# Shaping a nanobody against a mycobacterial DUF4242 protein

The surface this nanobody covers combines helix, strand and loop, with a mixture of charged, polar and greasy side chains. It belongs to a DUF4242 domain-containing protein from Mycobacterium, and the sequence shown may be just one domain.

Target: MPNGERARSRYLAEWYTPRLSVQRIGDIAERLRRTLAAMPGEPNAPQLLYAVEVPRDAYAFGVFAADSPEVVLHACQQAGLPADRVTAAVEAL

Starting nanobody: QVQLQESGGGLVQAGGSLRLSCAVSGISVSVATTYWYRQAPGKQRELVAIITRFGDIYYADSAKGRFTISRDNTKNTVYLQMDNLKPEDTAVYYCNAAHRLGQYWGQGTQVTVSS

In silico complex, binder last:
Amino acid sequence: MPNGERARSRYLAEWYTPRLSVQRIGDIAERLRRTLAAMPGEPNAPQLLYAVEVPRDAYAFGVFAADSPEVVLHACQQAGLPADRVTAAVEAL
Amino acid sequence: QVQLQESGGGLVQAGGSLRLSCAVSGISVSVATTYWYRQAPGKQRELVAIITRFGDIYYADSAKGRFTISRDNTKNTVYLQMDNLKPEDTAVYYCNAAHRLGQYWGQGTQVTVSS
């Protein structure tokens, strides 16, 4: 990190579903980013940093920079991809 | 067919309490994330509370400390207990159940808080 600069909190959003094969993970990530960009009145809207699908386990996750887990849950629901769980994440080096 | 029916709204004095119910049929509440939203006249619908399928609970700032979301899997119902109600809480309250790529809305229940 640059000296003295604060980073936003990270949240892991999880999807436990074989239904991700209805839409590719890339299309889902684009939909999430588009929905987040269109959210009015949210000065620090959640930002999707990256998403991963693990097809063997019918599992996907996305890492968000956000101010709270409920904002992430709300944003995912608005995008038509409601998260099953959102957990605070801590980066490890 | 998945259906959600809210109930428990009404007229209440400021400082009073109400318990809203969201009765769900067609799916189990245990496999869905349930949201409570509200919409006051002339305002956008806003989030109030969330209970995830795993039972994790989240509140909007306006609800923290006054509202409690809970779930009864036996009755297939999600509740919103609202205490210390204020006139600003006057709105139509909606529940939403989200499961995988589908979501379902109830018709709403009116809550009116008078001083």

Residues are numbered sequentially along each chain, without an antibody numbering scheme. All structures here are computed, and every verdict on binding comes from a predicted interface score, with nothing measured. Each round alters the baseline, meaning the best design so far.

## CDR3 and its neighbors on the target

Round 1: what happens when N96Q lengthens an amide side chain in CDR3?

Result: the replacement is computed to be strongly unfavorable. The binder's Asn96 hydrogen-bonds to target Gln77, while the variant has no reliable docked position. Glutamine offers the same chemistry, so its extra length may be the problem.

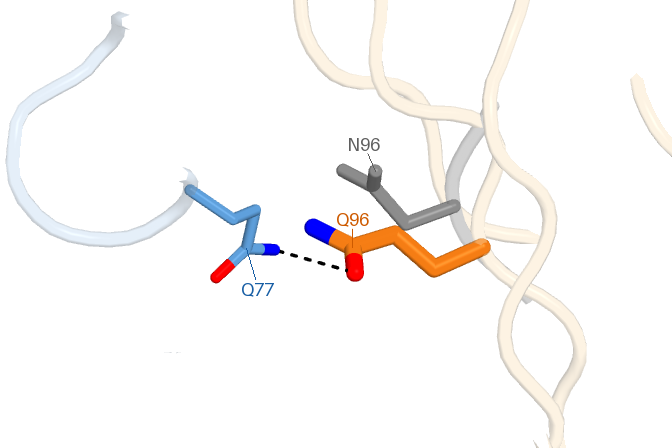
N96Q beside target Gln77, with the old side chain gray, the new one orange and target residues blue. The close-ups each come from a single predicted structure, whose polar contacts are dashed; the text goes by what most predictions agree on, which may be fewer bonds.

Round 2: how does L101P, which stiffens CDR3, compare?

Result: predicted binding is essentially unchanged, so the baseline stays. Binder Leu101 has no lasting contact here. Proline rests against target Arg19, and binder Arg100 picks up target Pro82, yet these additions bring no net gain.

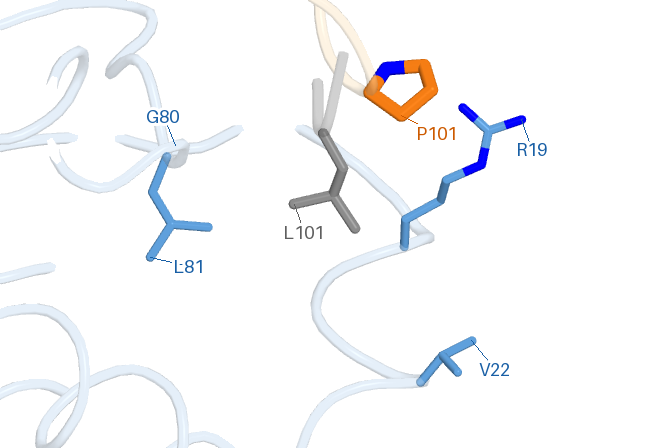
L101P with target Arg19, Val22, Gly80 and Leu81.

Round 3: what follows from pairing Y35K in CDR1 with R100I in CDR3?

Result: the pair is far less likely to bind, by the model. In the baseline, Tyr35 lies against target Gln77 and hydrogen-bonds to the backbone of Leu73, while Arg100 bonds to target Thr17 and touches Pro18. The variant cannot be placed with confidence, and we cannot tell which replacement is responsible.

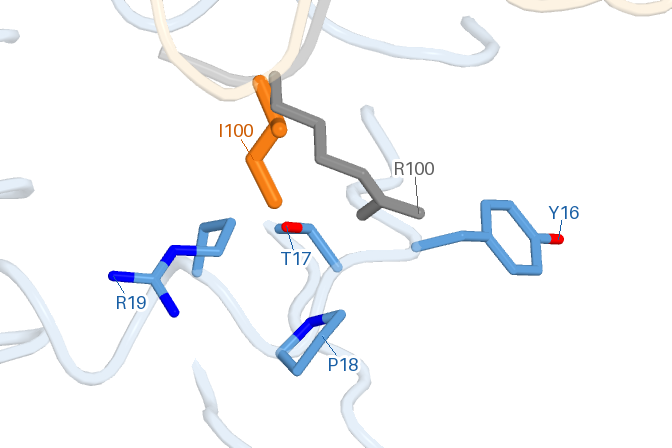
R100I laid onto the earlier pose, near target Tyr16, Thr17, Pro18 and Arg19.

Round 4: what does Q103E do by turning a CDR3 amide into an acid?

Result: it is expected to reduce affinity sharply, and no dependable pose emerges. Binder Gln103 hydrogen-bonds to both the side chain and the backbone of target Gln77. Glutamate has nearly the same shape but cannot donate a hydrogen bond, which probably matters opposite a backbone carbonyl.

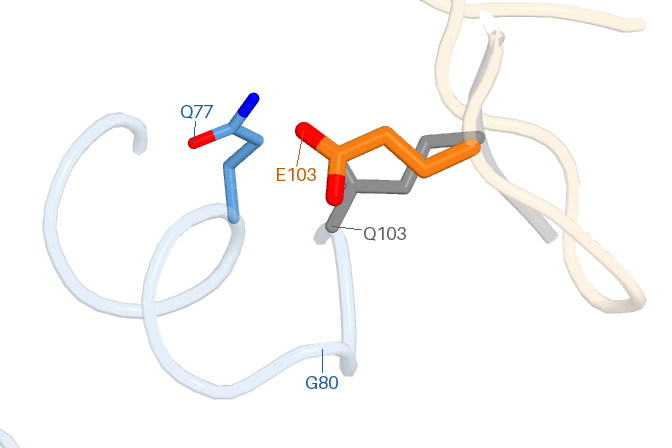
Q103E laid onto the earlier pose, beside target Gln77 and Gly80.

Round 5: how does CDR3 respond when G102L adds a side chain?

Result: the replacement is predicted to boost binding and enters the baseline. Glycine has no steady partner, whereas leucine lies against target Arg19, whose long hydrocarbon stem can suit a greasy neighbor. Binder Tyr37, Leu101 and Gln103 also gain packing on target Gln77, Leu81 and Pro82, respectively. Tyr35 and Asn96 lose their hydrogen bonds and Arg100 its packing on target Thr17, but the closer fit elsewhere appears to outweigh this.

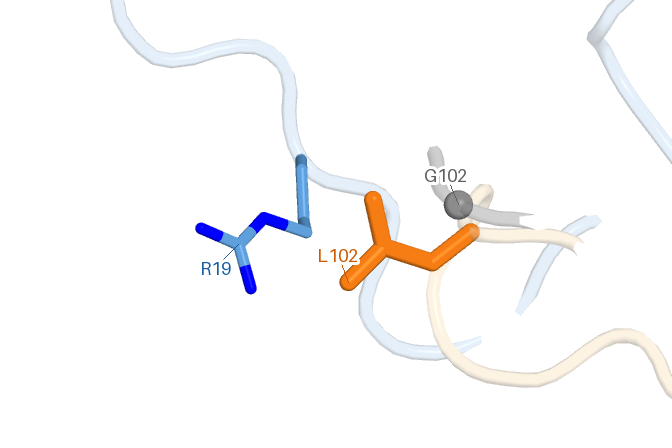
G102L beside target Arg19.

## The helical face and the Thr17–Leu20 stretch

Round 6: what comes of combining I50P in CDR2 with L101F in CDR3?

Result: this design is inferior by the score and is set aside. Binder Ile50 covers target Glu70 and Leu73, but proline reaches only Leu73, and the salt bridge from binder Lys64 to Glu70 disappears. Phenylalanine keeps leucine's contacts with target Leu20 and Leu81, trading Pro18 for Trp15, Thr17 and Ile28. That wider reach does not rescue the pair, though neither replacement is tested alone.

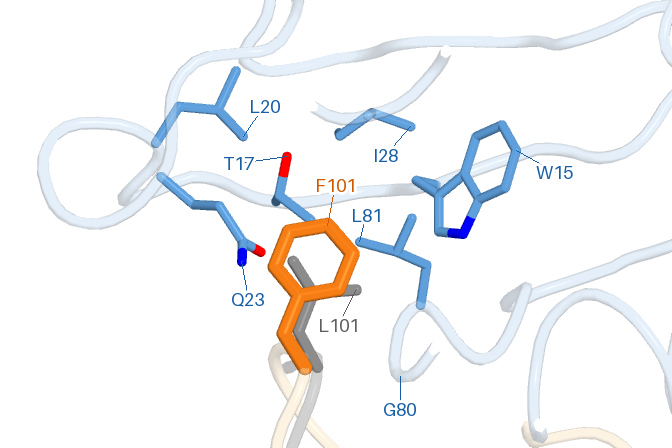
L101F among target Trp15, Thr17, Leu20, Ile28 and Leu81.

Round 7: where does Y35L, on its own, leave the design?

Result: it is predicted to diminish binding greatly. In this baseline Tyr35 packs against target Gln77, and with leucine the model finds no convincing pose. The tyrosine's hydrogen bond is already gone, so the size and flat shape of its ring are likely what count.

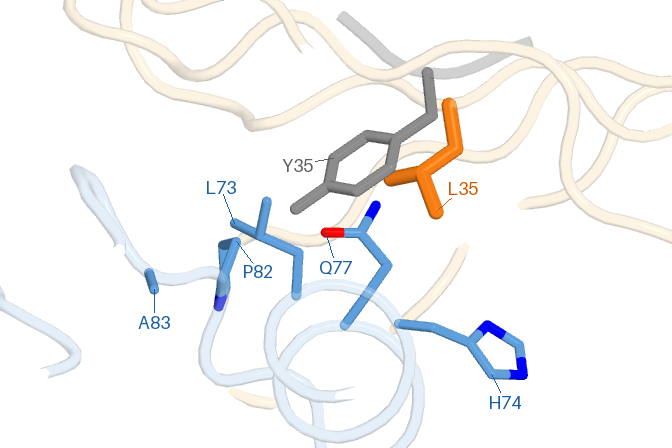
Y35L near target Leu73, His74, Gln77, Pro82 and Ala83.

Round 8: what is the effect of R100D, a charge reversal in CDR3?

Result: the replacement is computed to be favorable and joins G102L in the baseline. Binder Arg100 has been lying against target Arg19, placing like charges together. Aspartate keeps that contact and adds a salt bridge and a backbone hydrogen bond to Arg19, plus a hydrogen bond to target Thr17. Exchanging repulsion for attraction is the natural explanation.

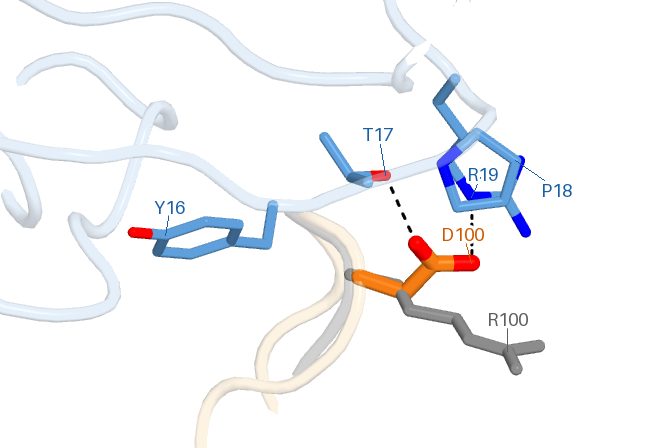
R100D with target Tyr16, Thr17, Pro18 and Arg19.

Round 9: how do Y35R in CDR1 and F54G in CDR2 fare together?

Result: the variant is far inferior by the score, with no trustworthy docking. It gives up both the Tyr35 ring on target Gln77 and the Phe54 ring on target Tyr16, Asp84 and Arg85. Glycine leaves nothing to fill that space, but either loss could be responsible.

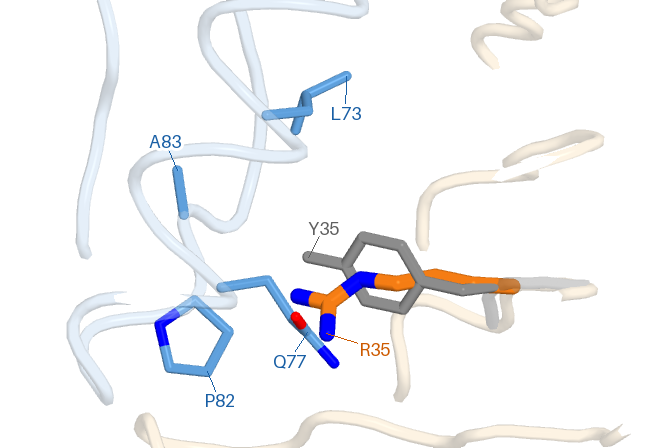
Y35R laid onto the earlier pose, near target Leu73, Gln77, Pro82 and Ala83.

Round 10: what about branched side chains in CDR1 and CDR2, with Y35I and R53V?

Result: the combination is expected to reduce affinity and is not kept. Isoleucine still meets target Gln77, while valine forfeits Arg53's salt bridge to target Asp84 and only grazes Asp84 and Arg19. The binder shifts, with its Thr33 moving onto target Gln77 and Pro82 and its Tyr37 letting go of Gln77. This may be a poorer seating, although the separate effects remain unknown.

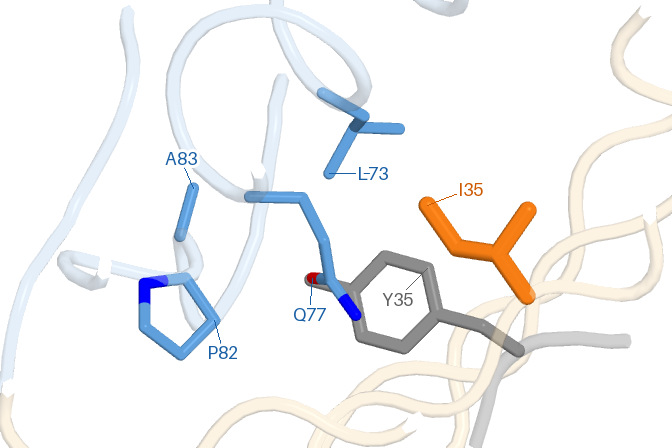
Y35I near target Leu73, Gln77, Pro82 and Ala83.

Round 11: what happens when Y35H and F54W exchange these rings for other aromatics?

Result: by the model, binding becomes much less likely. The pose is too uncertain to show what replaces Tyr35 on target Gln77, or Phe54 on target Tyr16, Asp84 and Arg85. Histidine is smaller and tryptophan larger than the residue it replaces, so aromatic character alone seems insufficient at one or both sites.

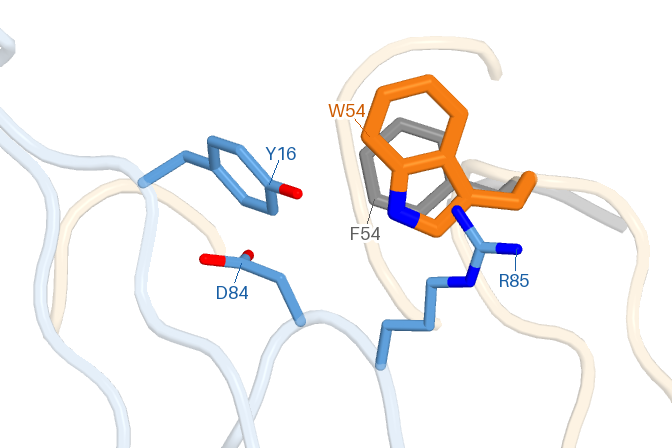
F54W beside target Tyr16, Asp84 and Arg85.

Round 12: what does trimming a CDR3 side chain with L101V change?

Result: the replacement is computed to be about neutral, and leucine stays. Both side chains touch target Thr17, Arg19 and Leu81, suggesting that a smaller hydrophobic group can do the same job.

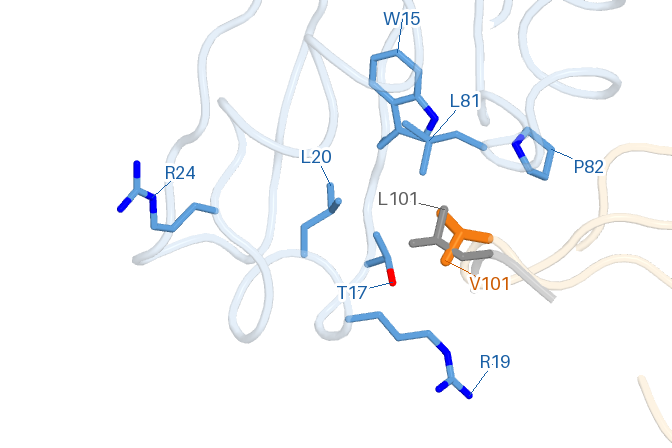
L101V with target Trp15, Thr17, Arg19, Leu20 and Leu81.

## CDR1, CDR2 and the patches around Asp84 and Arg19

Round 13: what is the effect of T34V, which swaps a CDR1 hydroxyl for a methyl?

Result: the design is level with the baseline by the score and is not adopted. Neither side chain holds a steady contact with the target, so the interface probably has little to notice.

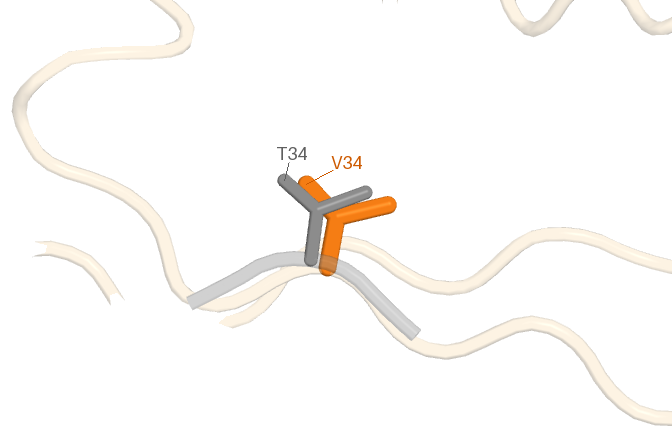
T34V, with no target residue close enough to be drawn.

Round 14: and the same swap one position earlier, T33V?

Result: expected affinity stays about the same, so threonine remains. Binder Thr33 only brushes target Ala83 and Asp84. Valine settles on Asp84 while binder Thr52 loses target Leu73, and the two changes may cancel.

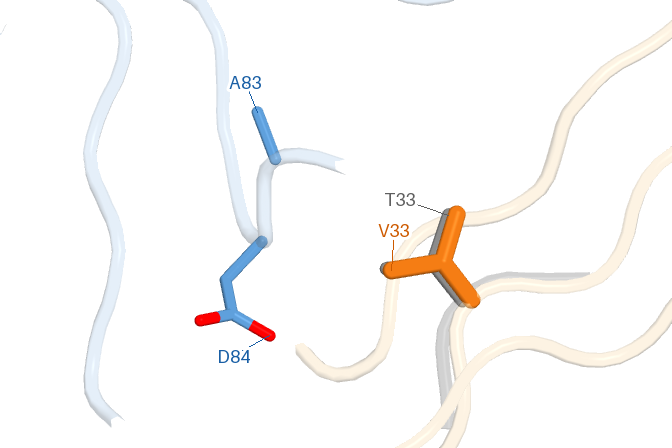
T33V beside target Ala83 and Asp84.

Round 15: how does the design respond to V31I in CDR1 together with R53G in CDR2?

Result: the pair is expected to enhance affinity, and both replacements enter the baseline. Position 31 makes no steady contact before or after, and glycine gives up Arg53's salt bridge to target Asp84. Elsewhere, binder Thr33 gains a hydrogen bond to the backbone of target Ala83 and Leu47 meets target His74, while Thr52 leaves target Leu73. A more flexible CDR2 might let the binder settle better, but neither replacement can be credited alone.

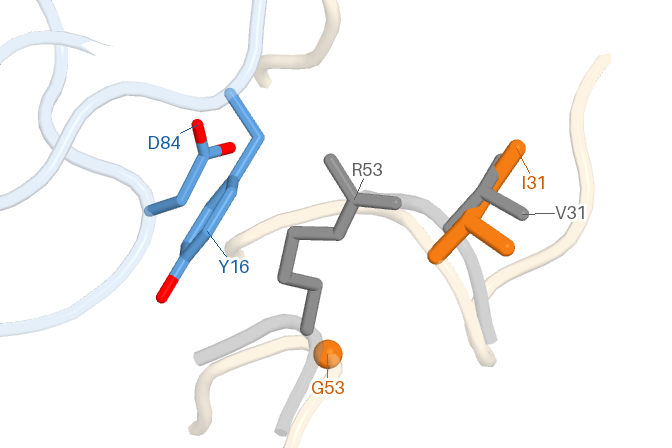
R53G and V31I, with target Tyr16 and Asp84.

Round 16: what does D100R do by restoring the original CDR3 residue in this new setting?

Result: it is predicted to diminish binding severely. Arginine touches only target Pro18, losing aspartate's bonds to Thr17 and Arg19. The binder's Thr33 hydrogen bond and Phe54's contact with target Asp84 also vanish. This supports the inference from round 8 that the site prefers a negative charge.

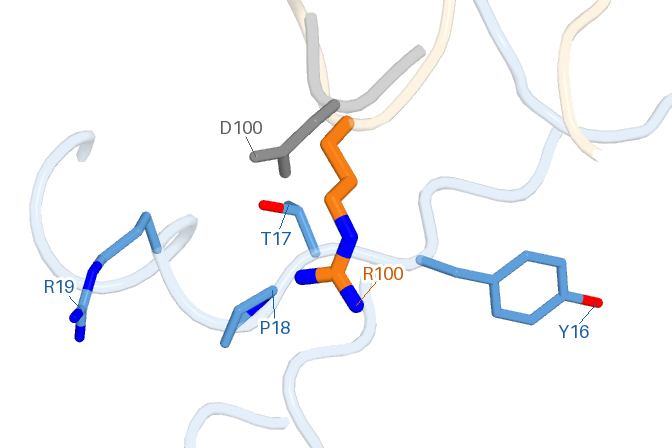
D100R with target Tyr16, Thr17, Pro18 and Arg19.

Round 17: what follows when F54Y adds a hydroxyl to the CDR2 ring?

Result: the replacement is computed to be unfavorable, so phenylalanine stays. Tyrosine keeps target Asp84 and Arg85 but loses Tyr16, and binder Leu101 slips off target Leu20. The hydroxyl may be hard to accommodate where the plain ring sits.

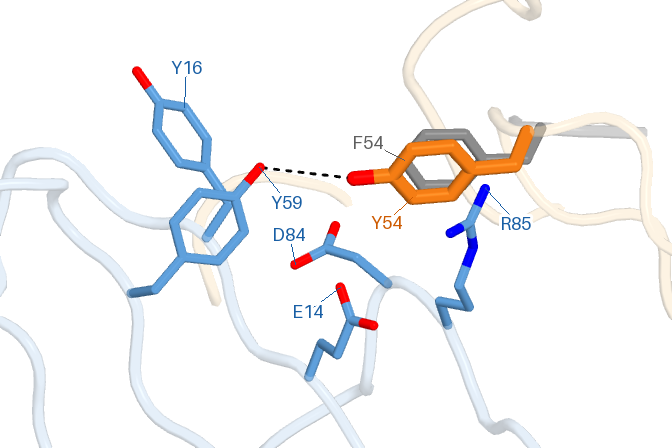
F54Y among target Glu14, Tyr16, Tyr59, Asp84 and Arg85.

Round 18: how do T33S in CDR1 and L101F in CDR3 perform together?

Result: the pair is much less likely to bind, by the model, and is dropped. Serine loses threonine's hydrogen bond to the backbone of target Ala83. Phenylalanine gains target Trp15, Gln23 and Ile28 but gives up Leu20, and binder Gln103 leaves target Pro82. As in round 6, the bulky ring may disturb CDR3, though a second replacement again clouds the reading.

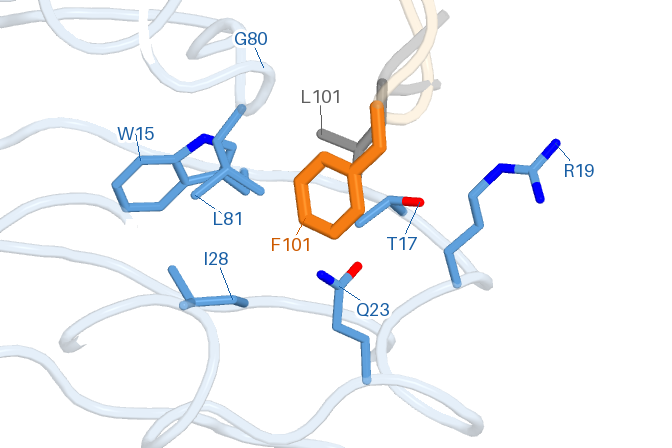
L101F among target Trp15, Thr17, Arg19, Gln23, Ile28 and Leu81.

## The whole interface

The best design is the one from round 15, carrying V31I, R53G, R100D and G102L. It is far superior to the start by the score, and its predicted interface is moderately confident.

Final nanobody: QVQLQESGGGLVQAGGSLRLSCAVSGISVSIATTYWYRQAPGKQRELVAIITGFGDIYYADSAKGRFTISRDNTKNTVYLQMDNLKPEDTAVYYCNAAHDLLQYWGQGTQVTVSS

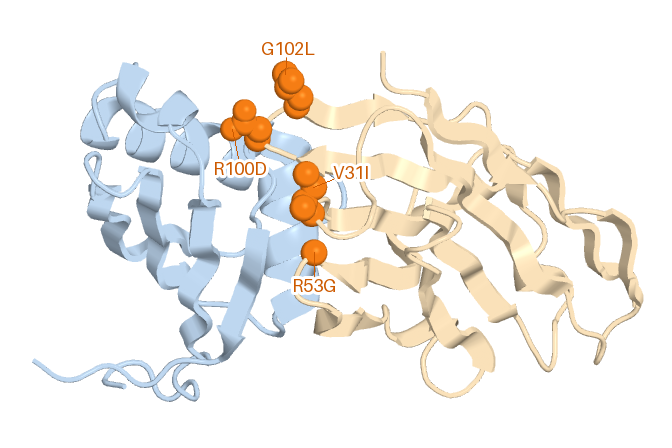
The final complex, with the target pale blue, the binder pale orange and side chains that differ from the start as orange spheres.

Around target Arg19, the predictions favor an acid at binder position 100 and a hydrophobic side chain at 102, with leucine or valine at 101. At target Gln77, they favor the Tyr35 ring, the short amide of Asn96 and the hydrogen-bond donor of Gln103. Against target Tyr16, Asp84 and Arg85, they favor phenylalanine at 54, while the salt bridge from position 53 appears dispensable.

Binder Tyr37, Leu47, Ile50 and Tyr58 cover the target helix around Glu70, Leu73 and His74. Salt bridges join binder Asp56 to target Arg85 and binder Lys64 to target Glu70. None of these positions is varied alone, so their preferences remain open.

The predictions argue against arginine at 100, glutamate at 103, glutamine at 96, tyrosine at 54 and replacing Tyr35. They also suggest caution with phenylalanine at 101, which touches more of the target but appears only in designs predicted to bind less well.